Side-chain swaps in a minibinder against a Deinococcus receiver domain

The target, from a cyclic-phosphate processing Receiver domain-containing protein of Deinococcus: MSGWKLFVDDERDPAFLVHLRAAGERVDADGPWVVARTQSAAEALIRARGLPDVISFDHDYGPPECGDGHGLARWLVEQDLDGAVDLLQLRYQVHSRNPVGAANIRGVLDGYVAFKRRP

The starting 65-residue minibinder: METEEERAAARRRERREIIKEHVDRFFEEFSKAAKEGGGPLSEKELSELFDRFISELQEALREVD

Predicted starting complex, target first:
């Protein structure tokens, strides 16, 4: 347990998760959250601190130079393949209101982890 | 003339480049399939895509020490 959680969103703050939970969504809303506003900021935090206990993804980070949640998911898979992280230890959730983007992030990460767990 | 440290660093760079190339190809294929299907891939579709991706990556990495 690293003792920190990562919230990646170009606009919102972790209070959004409290709102989602109050509305009935099954999300981890409890901190302590560290906020990244771009894909590269999230990558830098993970490089510096290791994997957080939870990553909460948004899909859209605004301008293209800020990246997106799909790009961050791809980067995580690359880090696992290179041996820099262990995605079997990762817990994550997607707080995006973009259902296609959320499904893409979940599909990649869940699929990759399921593949790693095969004997 | 290269030292052993320089050769090791070159192998690590080559390994990372191969990984990146194959991951890029996988995500391009995944994104295209999801867009054309109008939503998430089925578990079977995703499993087949990952099997092909991992098999090709493992073969490529086997040739880099």
């Amino acid at each position: 347990m690293s003792g920190w959680k990562l919230f990646v969103d170009d606009e919102r703050d972790p209070a959004f998760l409290v709102h989602l939970r109050a509305a009935g969504e099954r999300v981890d809303a409890d901190g302590p959250w560290v906020v990244a506003r771009t894909q590269s900021a999230a990558e830098a935090l993970i490089r510096a601190r290791g994997l957080p206990d939870v990553i909460s993804f948004d899909h859209d980070y605004g301008p293209p130079e800020c990246g997106d949640g799909h790009g961050l998911a791809r980067w995580l898979v690359e880090q696992d393949l290179d041996g820099a992280v262990d995605l079997l230890q990762l817990r994550y959730q997607v707080h995006s209101r973009n259902p296609v983007g959320a499904a893409n992030i979940r599909g990649v990460l869940d699929g990759y982890v399921a593949f790693k767990r095969r004997p | 003339m290269e030292t052993e440290e320089e050769r090791a660093a070159a192998r690590r760079r080559e390994r990372r480049e191969i990984i990146k190339e194959h991951v890029d190809r996988f995500f391009e294929e995944f994104s295209k399939a999801a867009k054309e299907g109008g939503g998430p891939l089925s578990e079977k579709e995703l499993s087949e895509l990952f099997d092909r991706f991992i098999s090709e990556l493992q073969e490529a990495l086997r040739e880099v020490d």

The target site was mostly helical. One stretch ran from His70 to Asp82, including Arg74, Glu78 and Leu81; another ran from Asn104 to Phe115, with Arg118 on a loop beyond. The binder met it with two helices, the first carrying Ile19, Phe27 and Phe30, the second Phe50, Ile54 and Leu57. All structures and binding effects here were computed, and none was measured. Swapped residues are always the binder's, and the residues they touch are the target's.

The first step changed Arg15 to Ala and Leu57 to Ile. Arg15 had grazed Leu81 and Asp82, while Leu57 rested on Leu81. The variant ranked worse than the start and could not be placed with confidence. Lost charge or altered branching beside Leu81 may have been responsible.

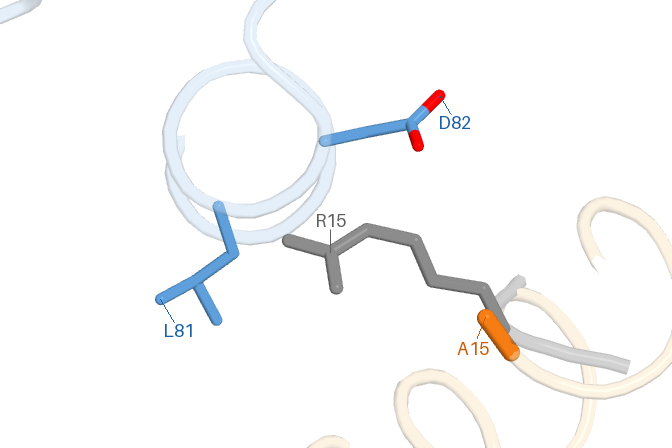
Arg15 to Ala, overlaid on the earlier pose near Leu81 and Asp82, with the old side chain gray, the new one orange and target residues blue. Dashes in these pictures mark polar contacts in a single prediction; the discussion ignores those that don't recur across predictions.

Next came Phe27 to Leu and Asp51 to His. Phe27 had lain against His70, Arg74 and Val108, and Asp51 had formed a salt bridge with Arg118. The modelled interface deteriorated. No reliable pose emerged, perhaps because both a broad ring and a charge pair were gone.

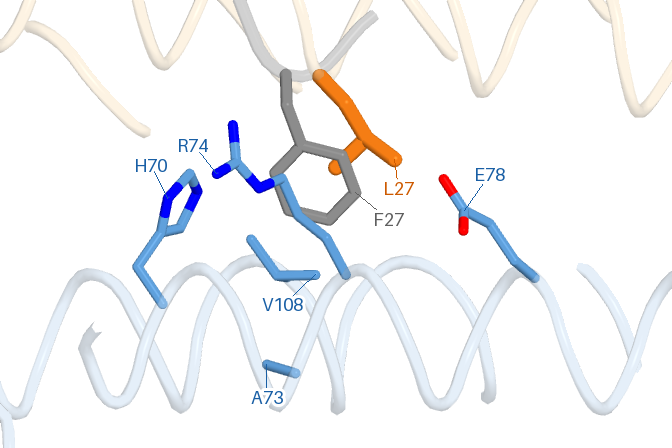
Phe27 to Leu among target His70, Arg74 and Val108.

Phe27 to Leu was then combined with Arg15 to Lys, at the rim by Asp82, and Phe50 to Met, replacing a ring that covered Gly111, Tyr112 and Phe115. This too ranked worse, with an uncertain placement. Flexible aliphatic chains may have filled the space of two flat rings poorly.

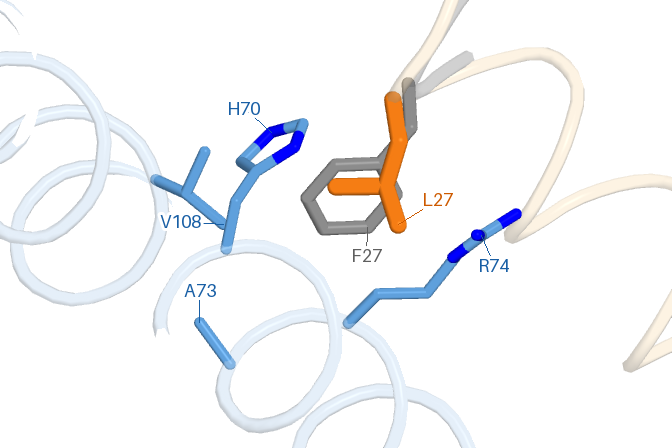
Phe27 to Leu, overlaid on the earlier pose by His70, Arg74 and Val108.

Another step made Phe27 to Ile, at the Arg74 and Val108 patch, and Ile54 to Leu, against Phe115. The ranking fell and the pose was unresolved. Each variant lacking Phe27 had now done worse, suggesting that its ring mattered, though it was never swapped alone.

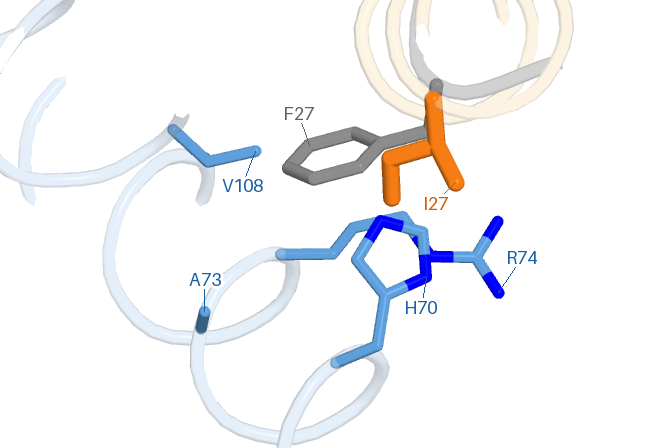
Phe27 to Ile, overlaid on the earlier pose by His70, Arg74 and Val108.

On the second helix, Ser47 to Asp was paired with Ile54 to Phe. The serine had hydrogen-bonded to Arg118, and the isoleucine had touched Phe115. The modelled interface improved, making this the working design. Asp47 formed a salt bridge with Arg118, and Phe54 reached Tyr112 as well as Phe115. Charge pairing and wider aromatic packing plausibly outweighed the contacts that binder Ile19 lost with Asp82 and Leu46 with Gly111.

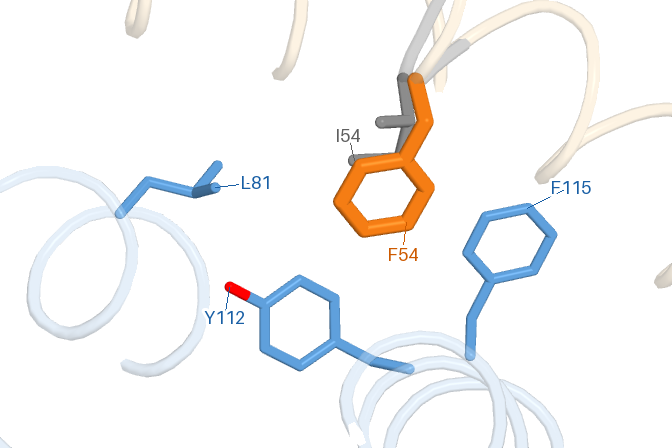
Ile54 to Phe beside target Leu81, Tyr112 and Phe115.

Asp24 to Glu, Ala34 to Val and Asp51 to Glu followed. Asp24 had sat near the like-charged Glu78, Ala34 had brushed Asn104, and Asp51 had met Phe115 and Arg118. The variant ranked better, and all three swaps were kept. Glu24 leaned on Arg74, though still near Glu78; Val34 packed against Asn104; Glu51 preserved the aspartate's contacts. Binder Ile19 and Lys20 also reached Glu78, and Val23 reached Val77, so the first helix probably sat more snugly.

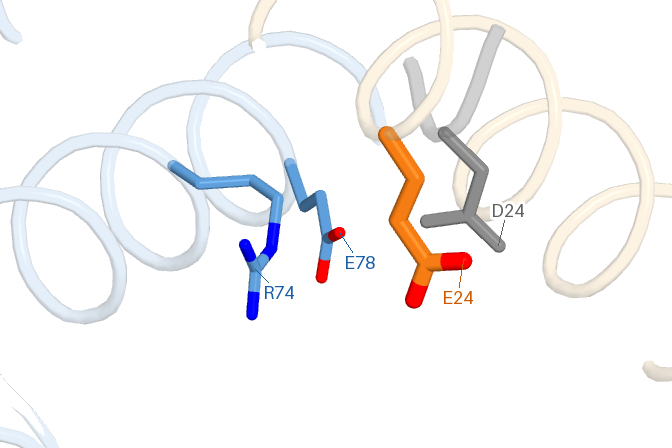
Asp24 to Glu near target Arg74 and Glu78.

The following step took Glu17 to Ala, Glu24 to Asp and Phe30 to Tyr. Glu17 had no lasting contact, Glu24 lay on Arg74, and Phe30 covered Asn104, Gly107 and Val108. The result ranked worse. Asp24 made a salt bridge with Arg74, and Tyr30 hydrogen-bonded to the Asn104 backbone but left Gly107, while binder Ser31 lost its hydrogen bond to Asn104. The new polar contacts may not have repaid the lost packing.

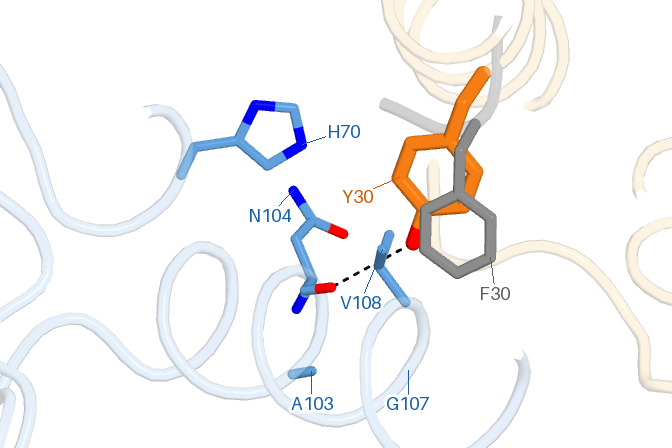
Phe30 to Tyr by target Asn104, Gly107 and Val108.

Lys20 to His, Glu24 to Trp and Phe54 to Ile replaced residues resting, respectively, on Glu78, on Arg74, and on Tyr112 and Phe115. The modelled interface deteriorated sharply. His20 gained a hydrogen bond to Glu78 and Trp24 stayed on Arg74, but Ile54 no longer reached Tyr112, and the bond from binder Ser31 to Asn104 disappeared. Reduced aromatic packing was one likely cost.

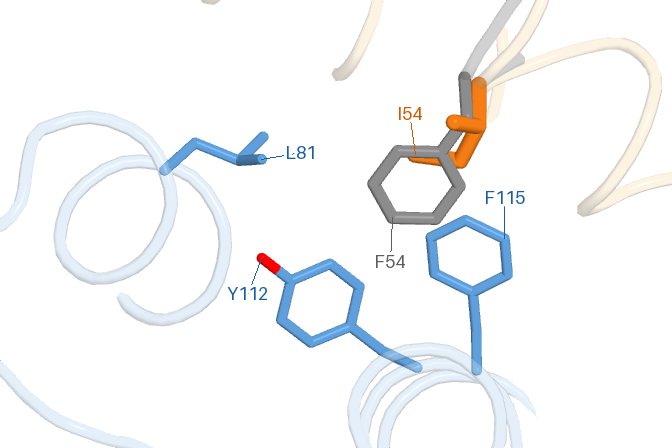
Phe54 to Ile beside target Leu81, Tyr112 and Phe115.

Then came Ile19 to Val, Phe30 to Gly and Phe50 to Asp. Ile19 had touched Glu78 and Leu81, and the two rings had lined the target helix from Asn104 to Phe115. This variant ranked far worse and had no dependable pose. It shed much nonpolar surface and put a carboxylate at a hydrophobic patch, both probably costly.

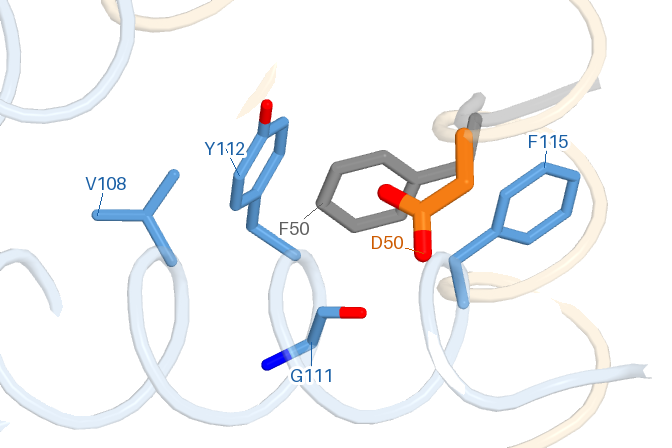
Phe50 to Asp, overlaid on the earlier pose by Gly111, Tyr112 and Phe115.

Phe26 to Leu and Lys32 to Arg concerned a ring that only skimmed Val108 and a lysine with no persistent contact. The pair ranked better and entered the working design. Neither new residue held onto the target, so direct contacts did not explain the gain. Elsewhere, binder Arg15 acquired a hydrogen bond to the Leu81 backbone, and Ser31 lost its bond to Asn104.

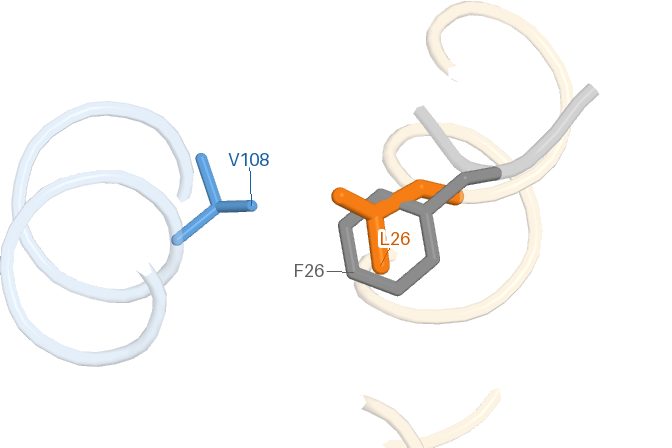
Phe26 to Leu near target Val108.

The next swaps were Ile19 to Arg, Phe30 to Asn and Phe50 to Met. Ile19 now lay across Glu78, Leu81 and Asp82, while the rings held their patches around Gly107 and Gly111. The ranking was essentially unchanged, and the swaps were not kept. Arg19 formed a salt bridge with Asp82, Asn30 hydrogen-bonded to Asn104, and Met50 kept the ring's partners and added Val108. These gains may have offset lost ring surface and the loss of binder Arg15's bond to Leu81.

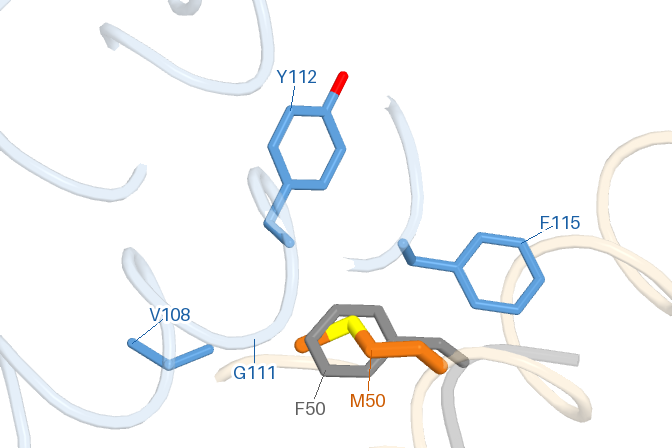
Phe50 to Met among target Val108, Gly111, Tyr112 and Phe115.

Phe30 to Lys and Glu51 to Tyr altered the ring over Gly107 and Val108 and an acid leaning on Phe115. The design ranked far worse, without a trustworthy placement. Burying a lysine's charge on that largely nonpolar patch may have been unfavorable, although the tyrosine could also have contributed.

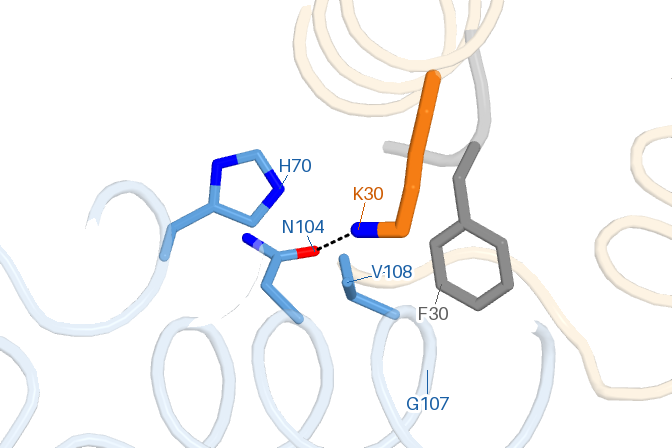
Phe30 to Lys by target Asn104, Gly107 and Val108.

Phe30 to Trp and Phe50 to Leu enlarged the side chain over Gly107 and shrank the one over Gly111, Tyr112 and Phe115. A large deterioration of the modelled interface followed, and the binder shifted. Trp30 hydrogen-bonded to Asn104 and spread to His70 and Ile105, but left Gly107; Leu50 touched only Val108. The shapes probably no longer matched the shallow surface over the glycines.

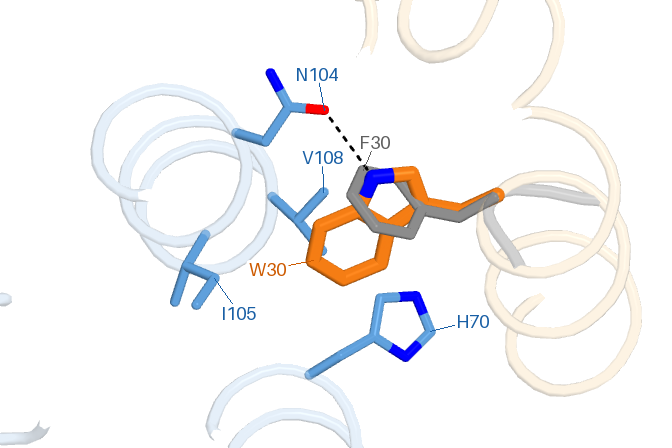
Phe30 to Trp by His70, Asn104, Ile105 and Val108, with the old binder overlaid on the new pose.

Arg15 to Met, Glu24 to Met and Phe54 to Leu went in together. Arg15 had bonded to the Leu81 backbone and paired with Asp82, Glu24 had scarcely reached Arg74, and Phe54 had covered Tyr112 and Phe115. The variant ranked far worse, its pose uncertain. Methionine cannot reproduce arginine's polar bonds, and leucine offers less surface than a ring, so either loss might have mattered.

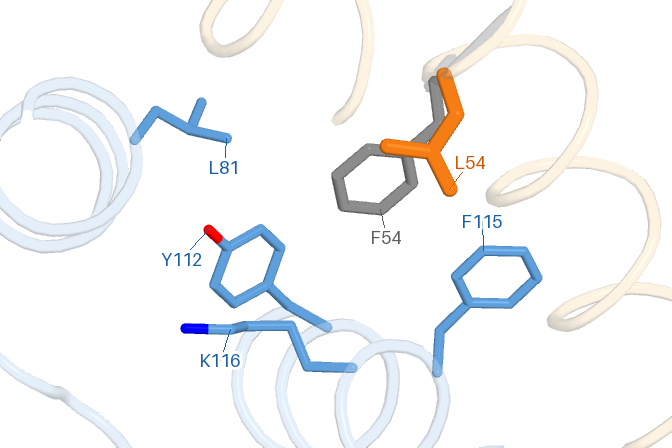
Phe54 to Leu, overlaid on the earlier pose by Leu81, Tyr112 and Phe115.

A further step made Lys20 to Arg, Phe30 to Tyr and Gln58 to Arg. Lys20 had rested on Glu78 and Phe30 on Asn104, Gly107 and Val108; Gln58 had no regular partner. The modelled interface improved, and all three were carried forward. Arg20 stayed on Glu78, Arg58 remained free, and binder Phe54 extended to Leu81. Unlike the earlier tyrosine, this Tyr30 kept Gly107, suggesting that its fit depended on the surrounding sequence.

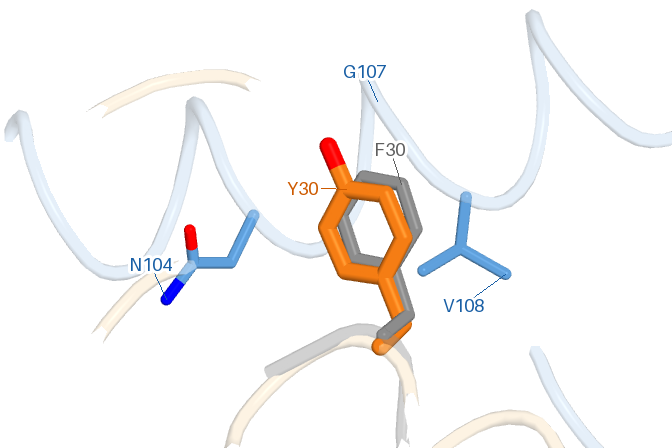
Phe30 to Tyr against target Asn104, Gly107 and Val108.

Tyr30 to Glu, Glu51 to Gln and Phe54 to Tyr changed residues lying on the Gly107 patch, on Phe115, and across Leu81, Tyr112 and Phe115, respectively. The ranking became far worse, and no convincing pose was found. A carboxylate and a hydroxyl in nonpolar surroundings may have been hard to accommodate.

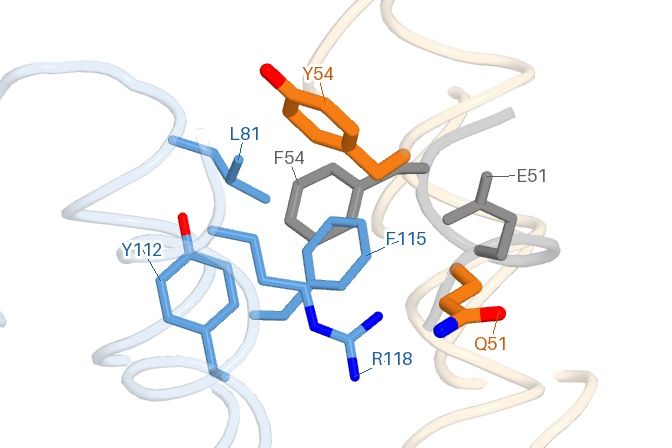
Phe54 to Tyr and Glu51 to Gln near target Leu81, Tyr112, Phe115 and Arg118.

Phe27 to Leu was tried with Tyr30 to Trp. Phe27 had spanned Ala73, Arg74, Val77 and Val108, and Tyr30 had covered Asn104, Gly107 and Val108. The modelled interface deteriorated greatly, and the binder took a different pose. Leu27 gained Glu78 but lost Ala73 and Val108, no longer bridging the two target helices. Trp30 again bonded to Asn104 and left Gly107, hinting that it was too bulky there.

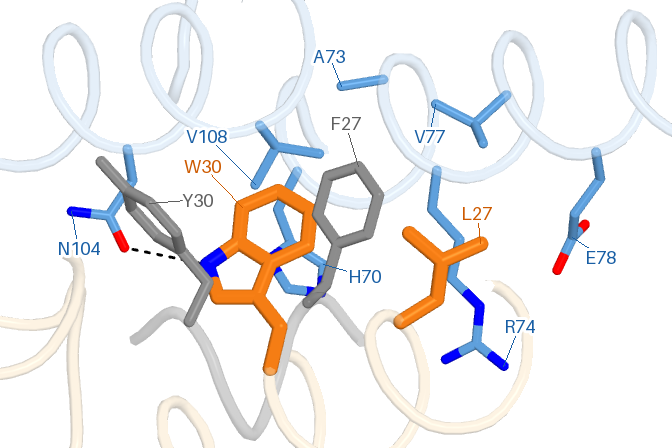
Phe27 to Leu and Tyr30 to Trp near target His70, Arg74, Val77, Asn104 and Val108.

Glu24 to Arg and Phe54 to Gln replaced an acid at the fringe of Arg74 and the ring across Leu81, Tyr112 and Phe115. This ranked far worse and could not be positioned reliably. Repulsion from Arg74 and a polar amide in a hydrophobic patch were both plausible causes.

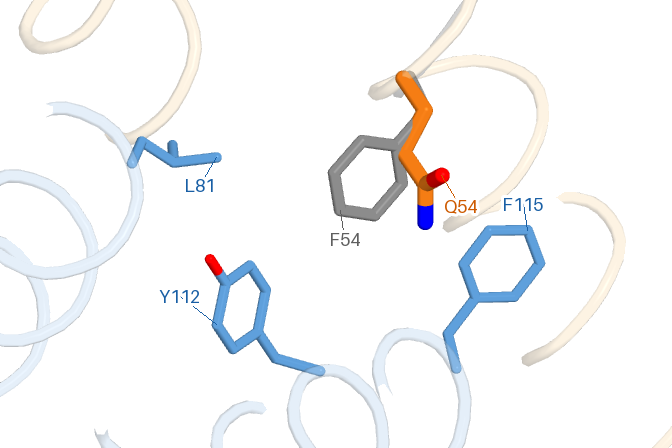
Phe54 to Gln, overlaid on the earlier pose by Leu81, Tyr112 and Phe115.

The best design overall was the one completed by Arg20, Tyr30 and Arg58, which also carried Glu24, Leu26, Arg32, Val34, Asp47, Glu51 and Phe54. It ranked far better than the start, with a confidently predicted interface.

Its sequence: METEEERAAARRRERREIIREHVERLFEEYSRAVKEGGGPLSEKELDELFERFFSELREALREVD

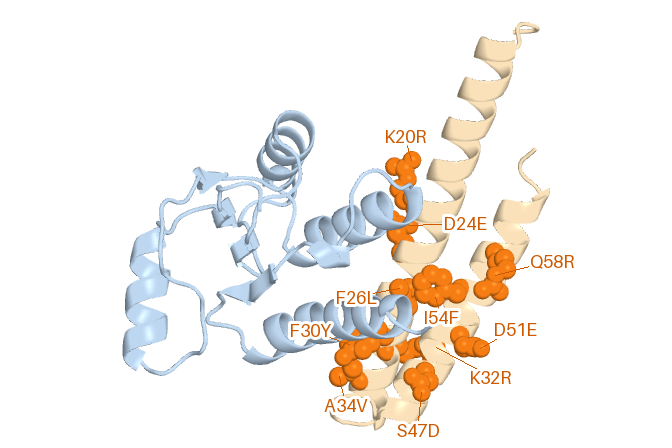
The final complex, with the target pale blue, the binder pale orange and the side chains differing from the start as orange spheres.

Swaps always came in groups, so individual preferences remain inferences. The predictions favor a nonpolar core: binder Phe27 bridging target Val77 and Val108, Phe50 over Gly111, and Phe54 across Leu81, Tyr112 and Phe115, with binder Ile19, Val23, Phe53 and Leu57 covering the Arg74 to Leu81 stretch. Position 30 suited Phe or Tyr lying over target Gly107, though Asn30 and Met50 were tolerated together alongside Arg19. At the edges, the predictions favor complementary charges, with binder Arg15 facing Asp82, Arg20 by Glu78 and Asp47 facing Arg118. They argue against smaller aliphatic residues at 27 or 54, polar groups at 54, charges at 30 or 50, and glycine or tryptophan at 30.